The target is an acyl-CoA thioesterase from the Terrabacteria group.

Target sequence: MPISSTYTKTISIPKSAIDENGHVNNVTYVQWMQDIAVEHYASIGGVQAQGPDATWVIREHRIEYLLPAFENEEIEIRTWVENIRRVRSLRKYEFVRKSDGKVVVKGESDWVFVDVRTGRPLAIPTDVENIFKDPKGL

Starting minibinder sequence: SDEVDEQMLFFASILLALANRDEQLKRYLEEFQSLYRQLEQADEKEKKRLKRKLRKVFREGMKYFKELSKKKPQFRPYYQLVESYFRQ

Backbone model:
Amino acid sequence: MPISSTYTKTISIPKSAIDENGHVNNVTYVQWMQDIAVEHYASIGGVQAQGPDATWVIREHRIEYLLPAFENEEIEIRTWVENIRRVRSLRKYEFVRKSDGKVVVKGESDWVFVDVRTGRPLAIPTDVENIFKDPKGL
Amino acid sequence: SDEVDEQMLFFASILLALANRDEQLKRYLEEFQSLYRQLEQADEKEKKRLKRKLRKVFREGMKYFKELSKKKPQFRPYYQLVESYFRQ
């Protein structure tokens, strides 16, 4: 079972996301994955819980491009945290086309908790882990 | 003092998130990290000098980031996050 609830956001695909082949550029999905992860984390109190000395950085992306998507299509982006380990978390993503309910892209990212000053991995404090299980506001 | 230090660290955390999306933000991040590494080995006189340099990088980096967010809307939510953090 995932340790966080699912965060969702719907976008309309802008022309700026479309490459010379006429569909969403594969690199753009990486940017959208990072953006929604930061948005979700901020929305549940993660920035306050981690404090100023530490943050999360992406180490790896894994992406399956299942179907092309096109300008002006509405995409529901879904993200959740699957698990947390000592210094890392696994985040998952689904990009769902609203018109037909099909998943166009699936993604995963490994995030590393790091010292802002040095960039070195840090053990994840209990307070930070808990914001996924029990969002700030309790 | 402590508030400014926290603001600088938060800004550096945003730079960590955005470094691969803008070359100048990456250079500011590298400057922060270099200066923080030098602080580890510094005596009290040198710490004062290095902290002044950090504040300069912070001011210049924030000025650049503000202008970047006006020119490229994809950065605006990150700039707004920084501003919200500074106001709390």
């Amino acid at each position: 079972m995932p340790i966080s609830s699912t965060y969702t956001k719907t976008i309309s695909i802008p022309k700026s996301a479309i490459d010379e082949n006429g569909h969403v550029n594969n690199v753009t999905y990486v940017q959208w994955m990072q953006d929604i992860a930061v948005e979700h984390y901020a929305s549940i109190g993660g920035v306050q819980a981690q404090g100023p000395d530490a943050t999360w950085v992406i180490r790896e992306h894994r992406i399956e491009y299942l179907l092309p998507a096109f300008e002006n299509e509405e995409i529901e982006i879904r993200t959740w945290v699957e698990n947390i380990r000592r210094v890392r978390s696994l985040r998952k993503y689904e990009f769902v086309r609203k018109s037909d309910g099909k998943v166009v892209v699936k993604g995963e990212s490994d995030w590393v908790f790091v010292d802002v000053r040095t960039g070195r991995p840090l053990a994840i404090p209990t307070d930070v882990e808990n914001i996924f299980k029990d969002p700030k506001g309790l | 003092s402590d508030e400014v230090d926290e603001q600088m660290l938060f800004f550096a955390s945003i730079l960590l998130a955005l470094a691969n999306r803008d070359e100048q933000l990456k250079r500011y991040l590298e400057e922060f990290q270099s200066l923080y590494r030098q602080l580890e080995q510094a005596d009290e006189k040198e710490k004062k000098r290095l902290k002044r340099k950090l504040r300069k990088v912070f001011r210049e980096g924030m000025k650049y980031f503000k202008e970047l967010s006006k020119k490229k809307p994809q950065f605006r939510p990150y700039y707004q996050l920084v501003e919200s953090y500074f106001r709390q």

All structures and binding outcomes described here are computed, not measured.

## Mutant 1: P77L

Problem: What does P77L, in the binder's fourth helix, do to the starting design?

Solution: Predicted binding is much stronger, and this mutant becomes the baseline. Proline has no lasting target contact, whereas leucine lies against the target's helical D35 and E39, probably covering their nonpolar stems. Binder R21 also gains a hydrogen bond to target Q34.

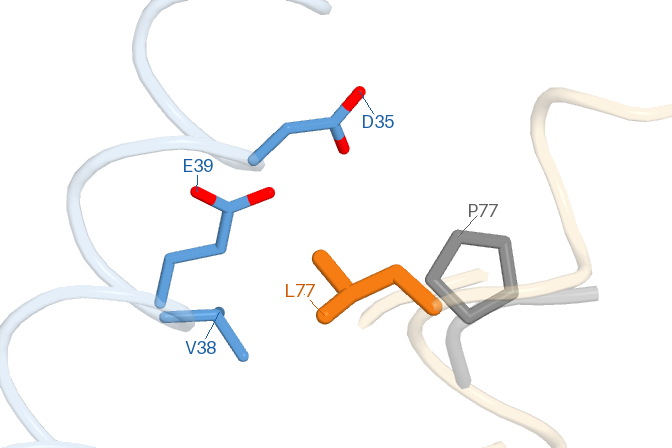
P77L, with the old side chain in gray, the new one in orange and target D35, V38 and E39 in blue. In every panel, a dashed line is a polar contact in that particular model; a bond that most other predictions lack is treated as absent in the text.

## Mutant 2: L81M

Problem: How does L81M, a turn further along that helix, fare?

Solution: Predicted binding is about the same, so the baseline stays. Leucine grazes target V38 and A42, while methionine rests more fully on V38 alone. Either hydrophobic side chain seems adequate.

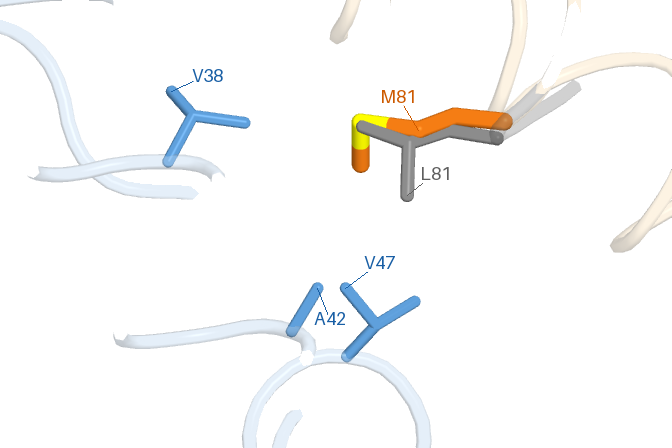
L81M with target V38, A42 and V47.

## Mutant 3: Y36D

Problem: What follows from Y36D in the binder's second helix?

Solution: The modelled interaction gets weaker, and tyrosine is kept. Both side chains lie against target loop residue R117, and aspartate adds a salt bridge. Despite nearby gains, binder A17 loses its backbone hydrogen bond to target Q34, and binder R21 its salt bridge to target D35. The ion pair apparently cannot replace the ring's broad surface.

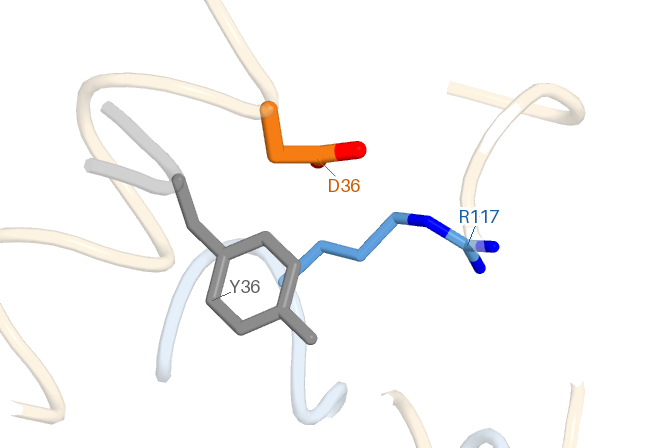
Y36D with target R117.

## Mutant 4: L16Q

Problem: What is the effect of L16Q in the binder's first helix?

Solution: This change is predicted to diminish binding and is dropped. Glutamine still meets target strand residue V57, but a polar amide probably suits valine less well than leucine does. Target Q34 also switches its hydrogen bond from binder R21 to binder Y78.

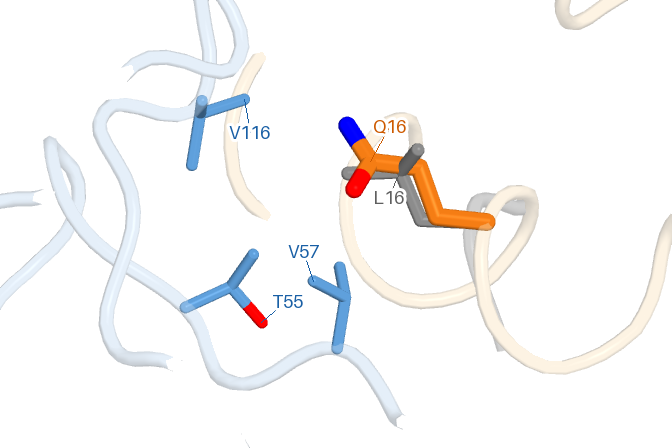
L16Q with target T55, V57 and V116.

## Mutant 5: E6R

Problem: What happens when E6R reverses a charge early in the first helix?

Solution: Predicted binding is stronger, making this the new baseline. Both side chains rest on target loop residue P52, so the contacts do not explain the gain. Removing a negative charge near the target's acidic D53 may help.

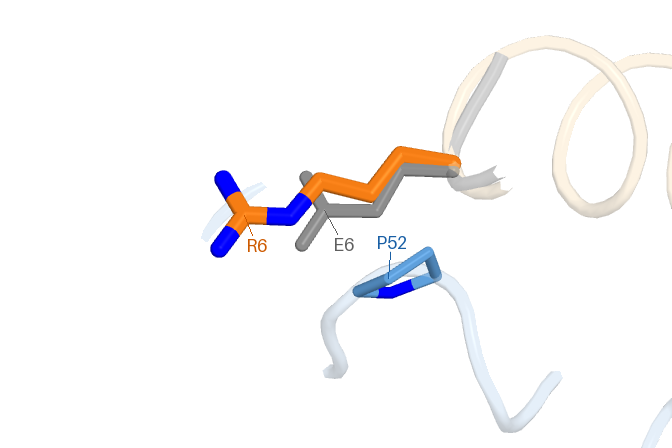
E6R with target P52.

## Mutant 6: L77N

Problem: How does the fourth helix respond to L77N?

Solution: The modelled interaction gets weaker, so leucine stays. In this baseline it covers target D35, V38 and E39, while asparagine holds no consistent contact. The small polar side chain seems poorly suited to covering that helix face.

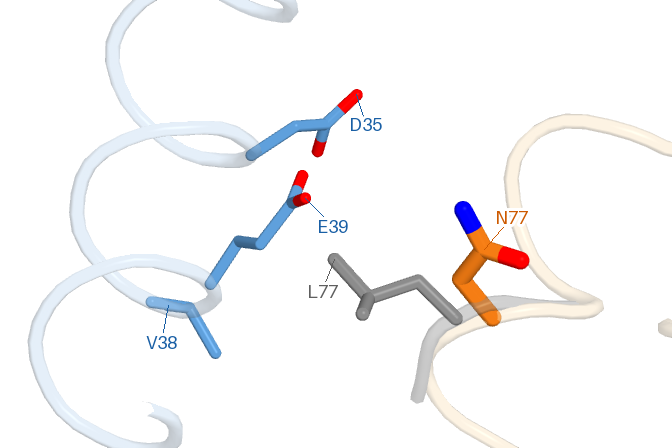
L77N with target D35, V38 and E39.

## Mutant 7: R6H

Problem: Does R6H, in the first helix, alter the prediction?

Solution: Predicted binding is essentially unchanged, and arginine remains. Histidine also sits against target P52, though binder R21 loses its hydrogen bond to target Q34. Since histidine is mostly neutral, a full positive charge appears unnecessary here.

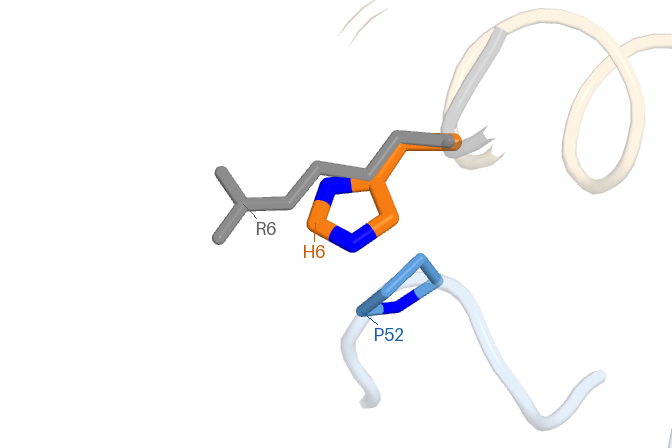
R6H with target P52.

## Mutant 8: E40L

Problem: What comes of E40L in the second helix?

Solution: It is predicted to diminish binding and is not kept. Leucine, like glutamate, only brushes target loop residue T118, so it finds little surface to bury. The hydrogen bond between binder R21 and target Q34 disappears, but the local contacts offer no clear explanation.

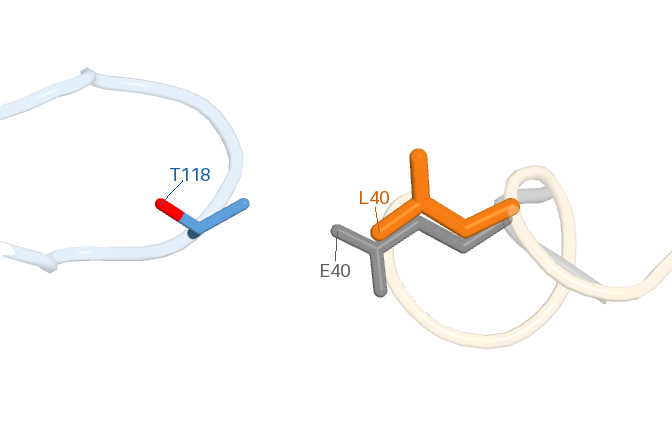
E40L with target T118.

## Mutant 9: L77K

Problem: What does L77K do in the fourth helix?

Solution: Predicted binding is much weaker, and the baseline stands. Lysine keeps contact with target D35 and forms a salt bridge with E39, but gives up V38 and comes close to the target's K9. Charge repulsion and lost hydrophobic contact probably outweigh the salt bridge.

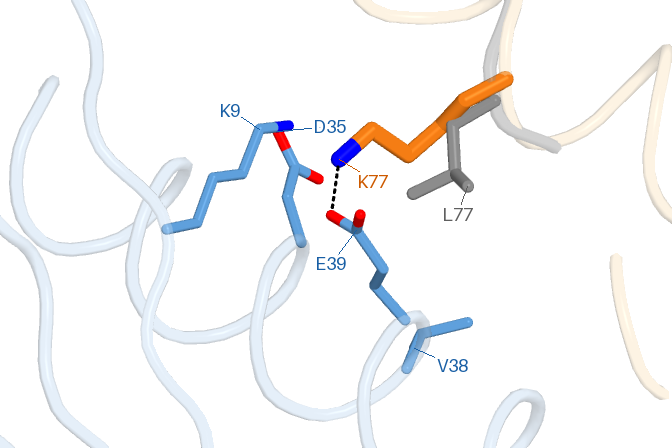
L77K with target K9, D35, V38 and E39.

## Mutant 10: D5E/A17M

Problem: How does D5E/A17M, a pair of first-helix changes, compare with the baseline?

Solution: The modelled interaction gets stronger, and both changes carry forward. Aspartate has no regular partner, whereas the longer glutamate forms a salt bridge with target R117. Methionine keeps alanine's backbone hydrogen bond to target Q34, and binder Y78 replaces R21 as another partner of Q34. Neither change can be credited alone.

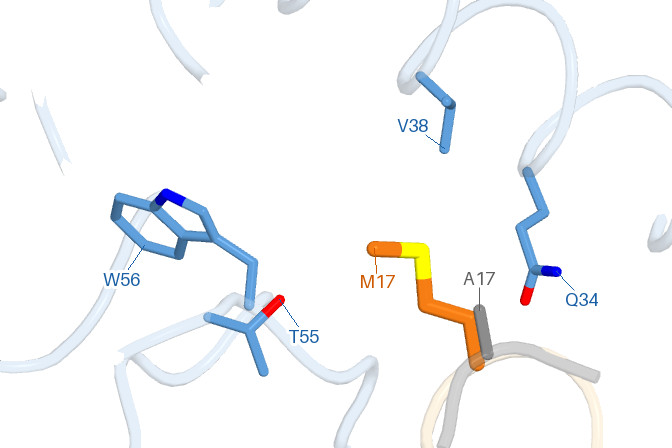
A17M with target Q34, V38, T55 and W56.

## Mutant 11: L29Y

Problem: What results from L29Y in the second helix?

Solution: Predicted binding holds about level, so the baseline stays. Leucine makes no persistent target contact, while tyrosine hydrogen-bonds to the backbone of target V116. Binder L77 loses contact with target V38, perhaps offsetting that gain.

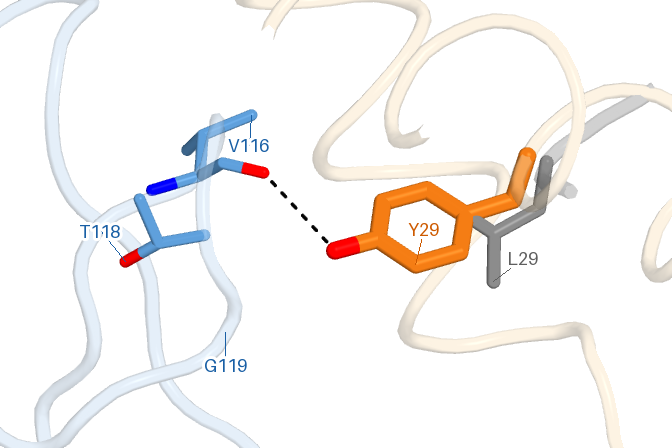
L29Y with target V116, T118 and G119.

## Mutant 12: L18M/E40W

Problem: What does L18M/E40W, spanning the first two helices, do?

Solution: The pair is predicted to diminish binding, and neither change is kept. Methionine skims target Q34 just as leucine does, and tryptophan loses glutamate's faint contact with target T118. The added bulk finds no partner, though the loss cannot be assigned to one change.

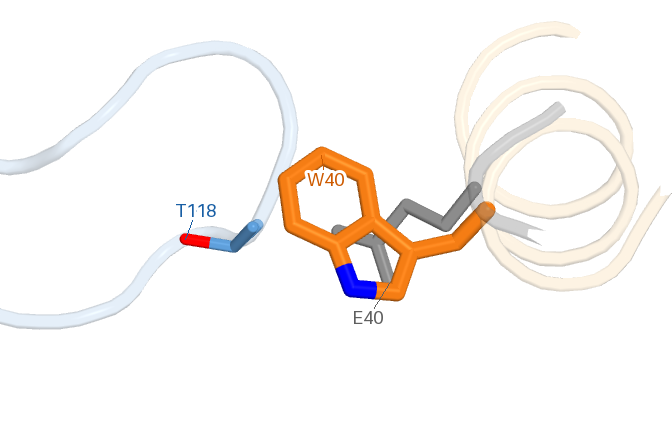
E40W with target T118.

## Mutant 13: L9I

Problem: How does L9I, exchanging isomers in the first helix, turn out?

Solution: Predicted binding is weaker, so leucine is retained. It bridges two target loops, touching P52 on one and V116 and R117 on the other. Isoleucine misses P52, probably because it branches nearer the backbone, although binder S13 gains contact with target V116.

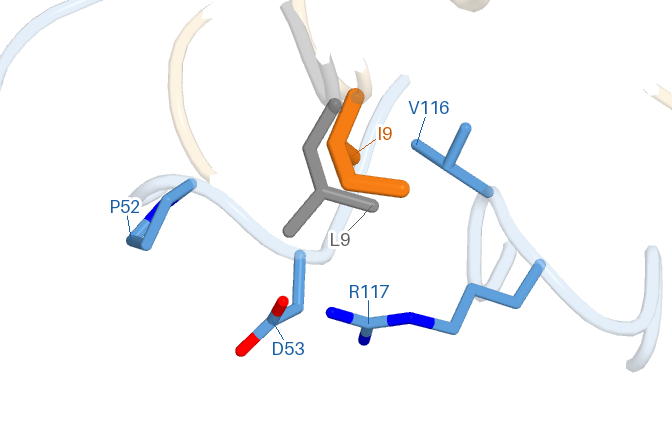
L9I with target P52, D53, V116 and R117.

## Mutant 14: R21M

Problem: What happens when R21M removes a charge from the first helix?

Solution: The modelled interaction hardly changes, and arginine stays. It lies along target Q31 and forms a salt bridge with D35, while methionine merely grazes Q31 and Q34. Binder M17 also loses its backbone hydrogen bond. New packing of binder Q74 and Y78 against target Q31 and Q34 may compensate.

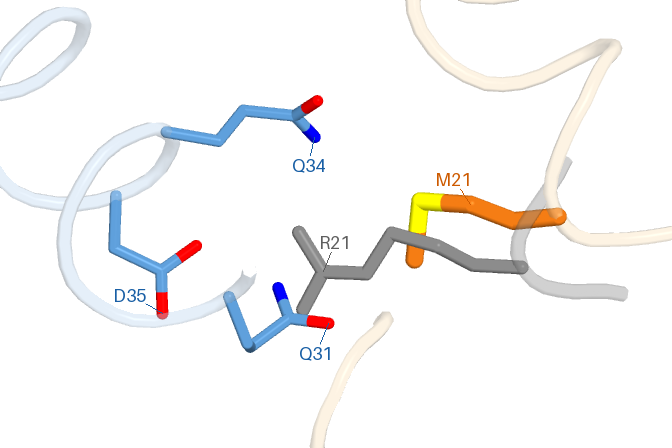
R21M with target Q31, Q34 and D35.

## Mutant 15: Y36R

Problem: How does the second helix take Y36R?

Solution: The modelled interaction gets weaker, leaving the baseline in place. Arginine trades tyrosine's packing against target R117 for a hydrogen bond to its backbone. The binder shifts, bringing its R6 near both target D53, a salt-bridge partner, and the like-charged R117. Binder L9, F10 and L16 leave target P52, V47 and V57, respectively. As with aspartate, losing the ring seems costly.

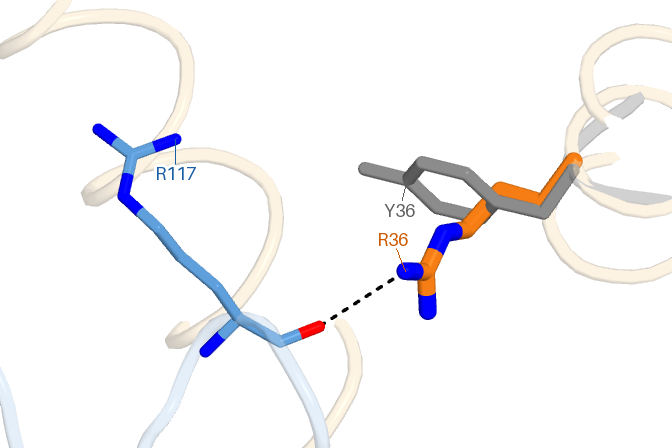
Y36R with target R117, the old binder laid onto the new pose.

## Mutant 16: R6L

Problem: What is the effect of R6L in the first helix?

Solution: Predicted binding is weaker, and arginine is kept. Leucine still touches target P52, but binder L16, Y36 and Y85 lose target V57, R117 and V47, respectively. Every residue tried here reaches P52, so that contact cannot explain their differences. A polar, non-acidic side chain seems preferred.

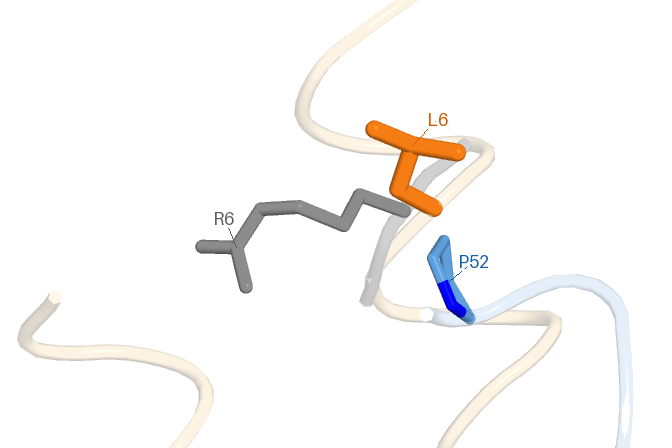
R6L with target P52.

## Mutant 17: M17L

Problem: What does M17L do in the first helix?

Solution: It is predicted to boost binding and becomes the baseline. Leucine preserves the backbone hydrogen bond to target Q34 and adds packing against Q34 and strand residue W111. Its branched shape probably fits better than methionine, even though binder L77 loses contact with target V38.

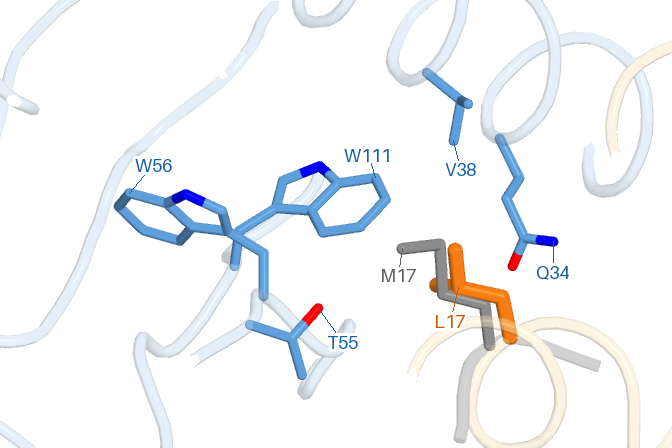
M17L with target Q34, V38, T55, W56 and W111.

## Mutant 18: S13A/L16A

Problem: What follows from S13A/L16A, on successive turns of the first helix?

Solution: Predicted binding is much weaker, and both changes are dropped. A13 keeps only a trace of serine's contact with target T55, and A16 no longer reaches target V57. The binder shifts, its L9, F10 and L17 losing target P52, V47 and W111 despite new salt bridges. The original pair probably helps seat the helix on the target strand, though their effects are not separated.

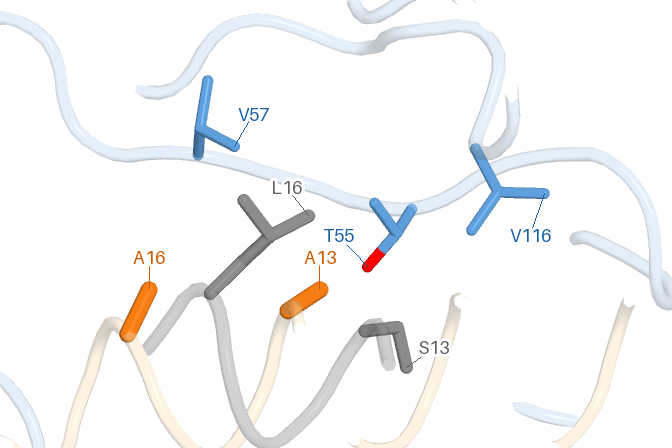
S13A/L16A with target T55, V57 and V116.

## What the target wants

The best design is mutant 17, which carries D5E/E6R/A17L/P77L. Its predicted binding is much stronger than the starting design's, and its interface is modelled with confidence.

Final sequence: SDEVERQMLFFASILLLLANRDEQLKRYLEEFQSLYRQLEQADEKEKKRLKRKLRKVFREGMKYFKELSKKKPQFRLYYQLVESYFRQ

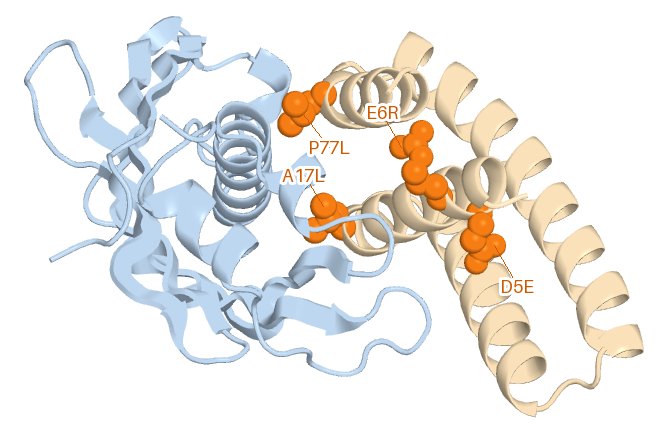
The final complex, with the target pale blue, the binder pale orange and side chains that differ from the start as orange spheres.

The predictions favor leucine at four binder positions: 9, between target P52 and V116; 16, on V57; 17, against Q34 and W111; and 77, across D35 and E39. They also favor tyrosine at 36, against target R117, and arginine or histidine at 6, beside P52.

Binder E5 pairs with target R117 and binder S13 rests on target T55, though neither is tested alone. Binder F10 and Y85 cover target V47, and binder Y78 hydrogen-bonds to target Q34 and D35, but these are never varied. Positions 21 and 81 tolerate methionine, and 29 tolerates tyrosine.

The predictions disfavor polar or charged replacements at 16, 36 and 77, especially lysine near the target's K9, as well as isoleucine at 9, leucine at 6 or 40, and shrinking 13 and 16 together. On this target, they generally favor well-fitted packing over a salt bridge gained at its expense.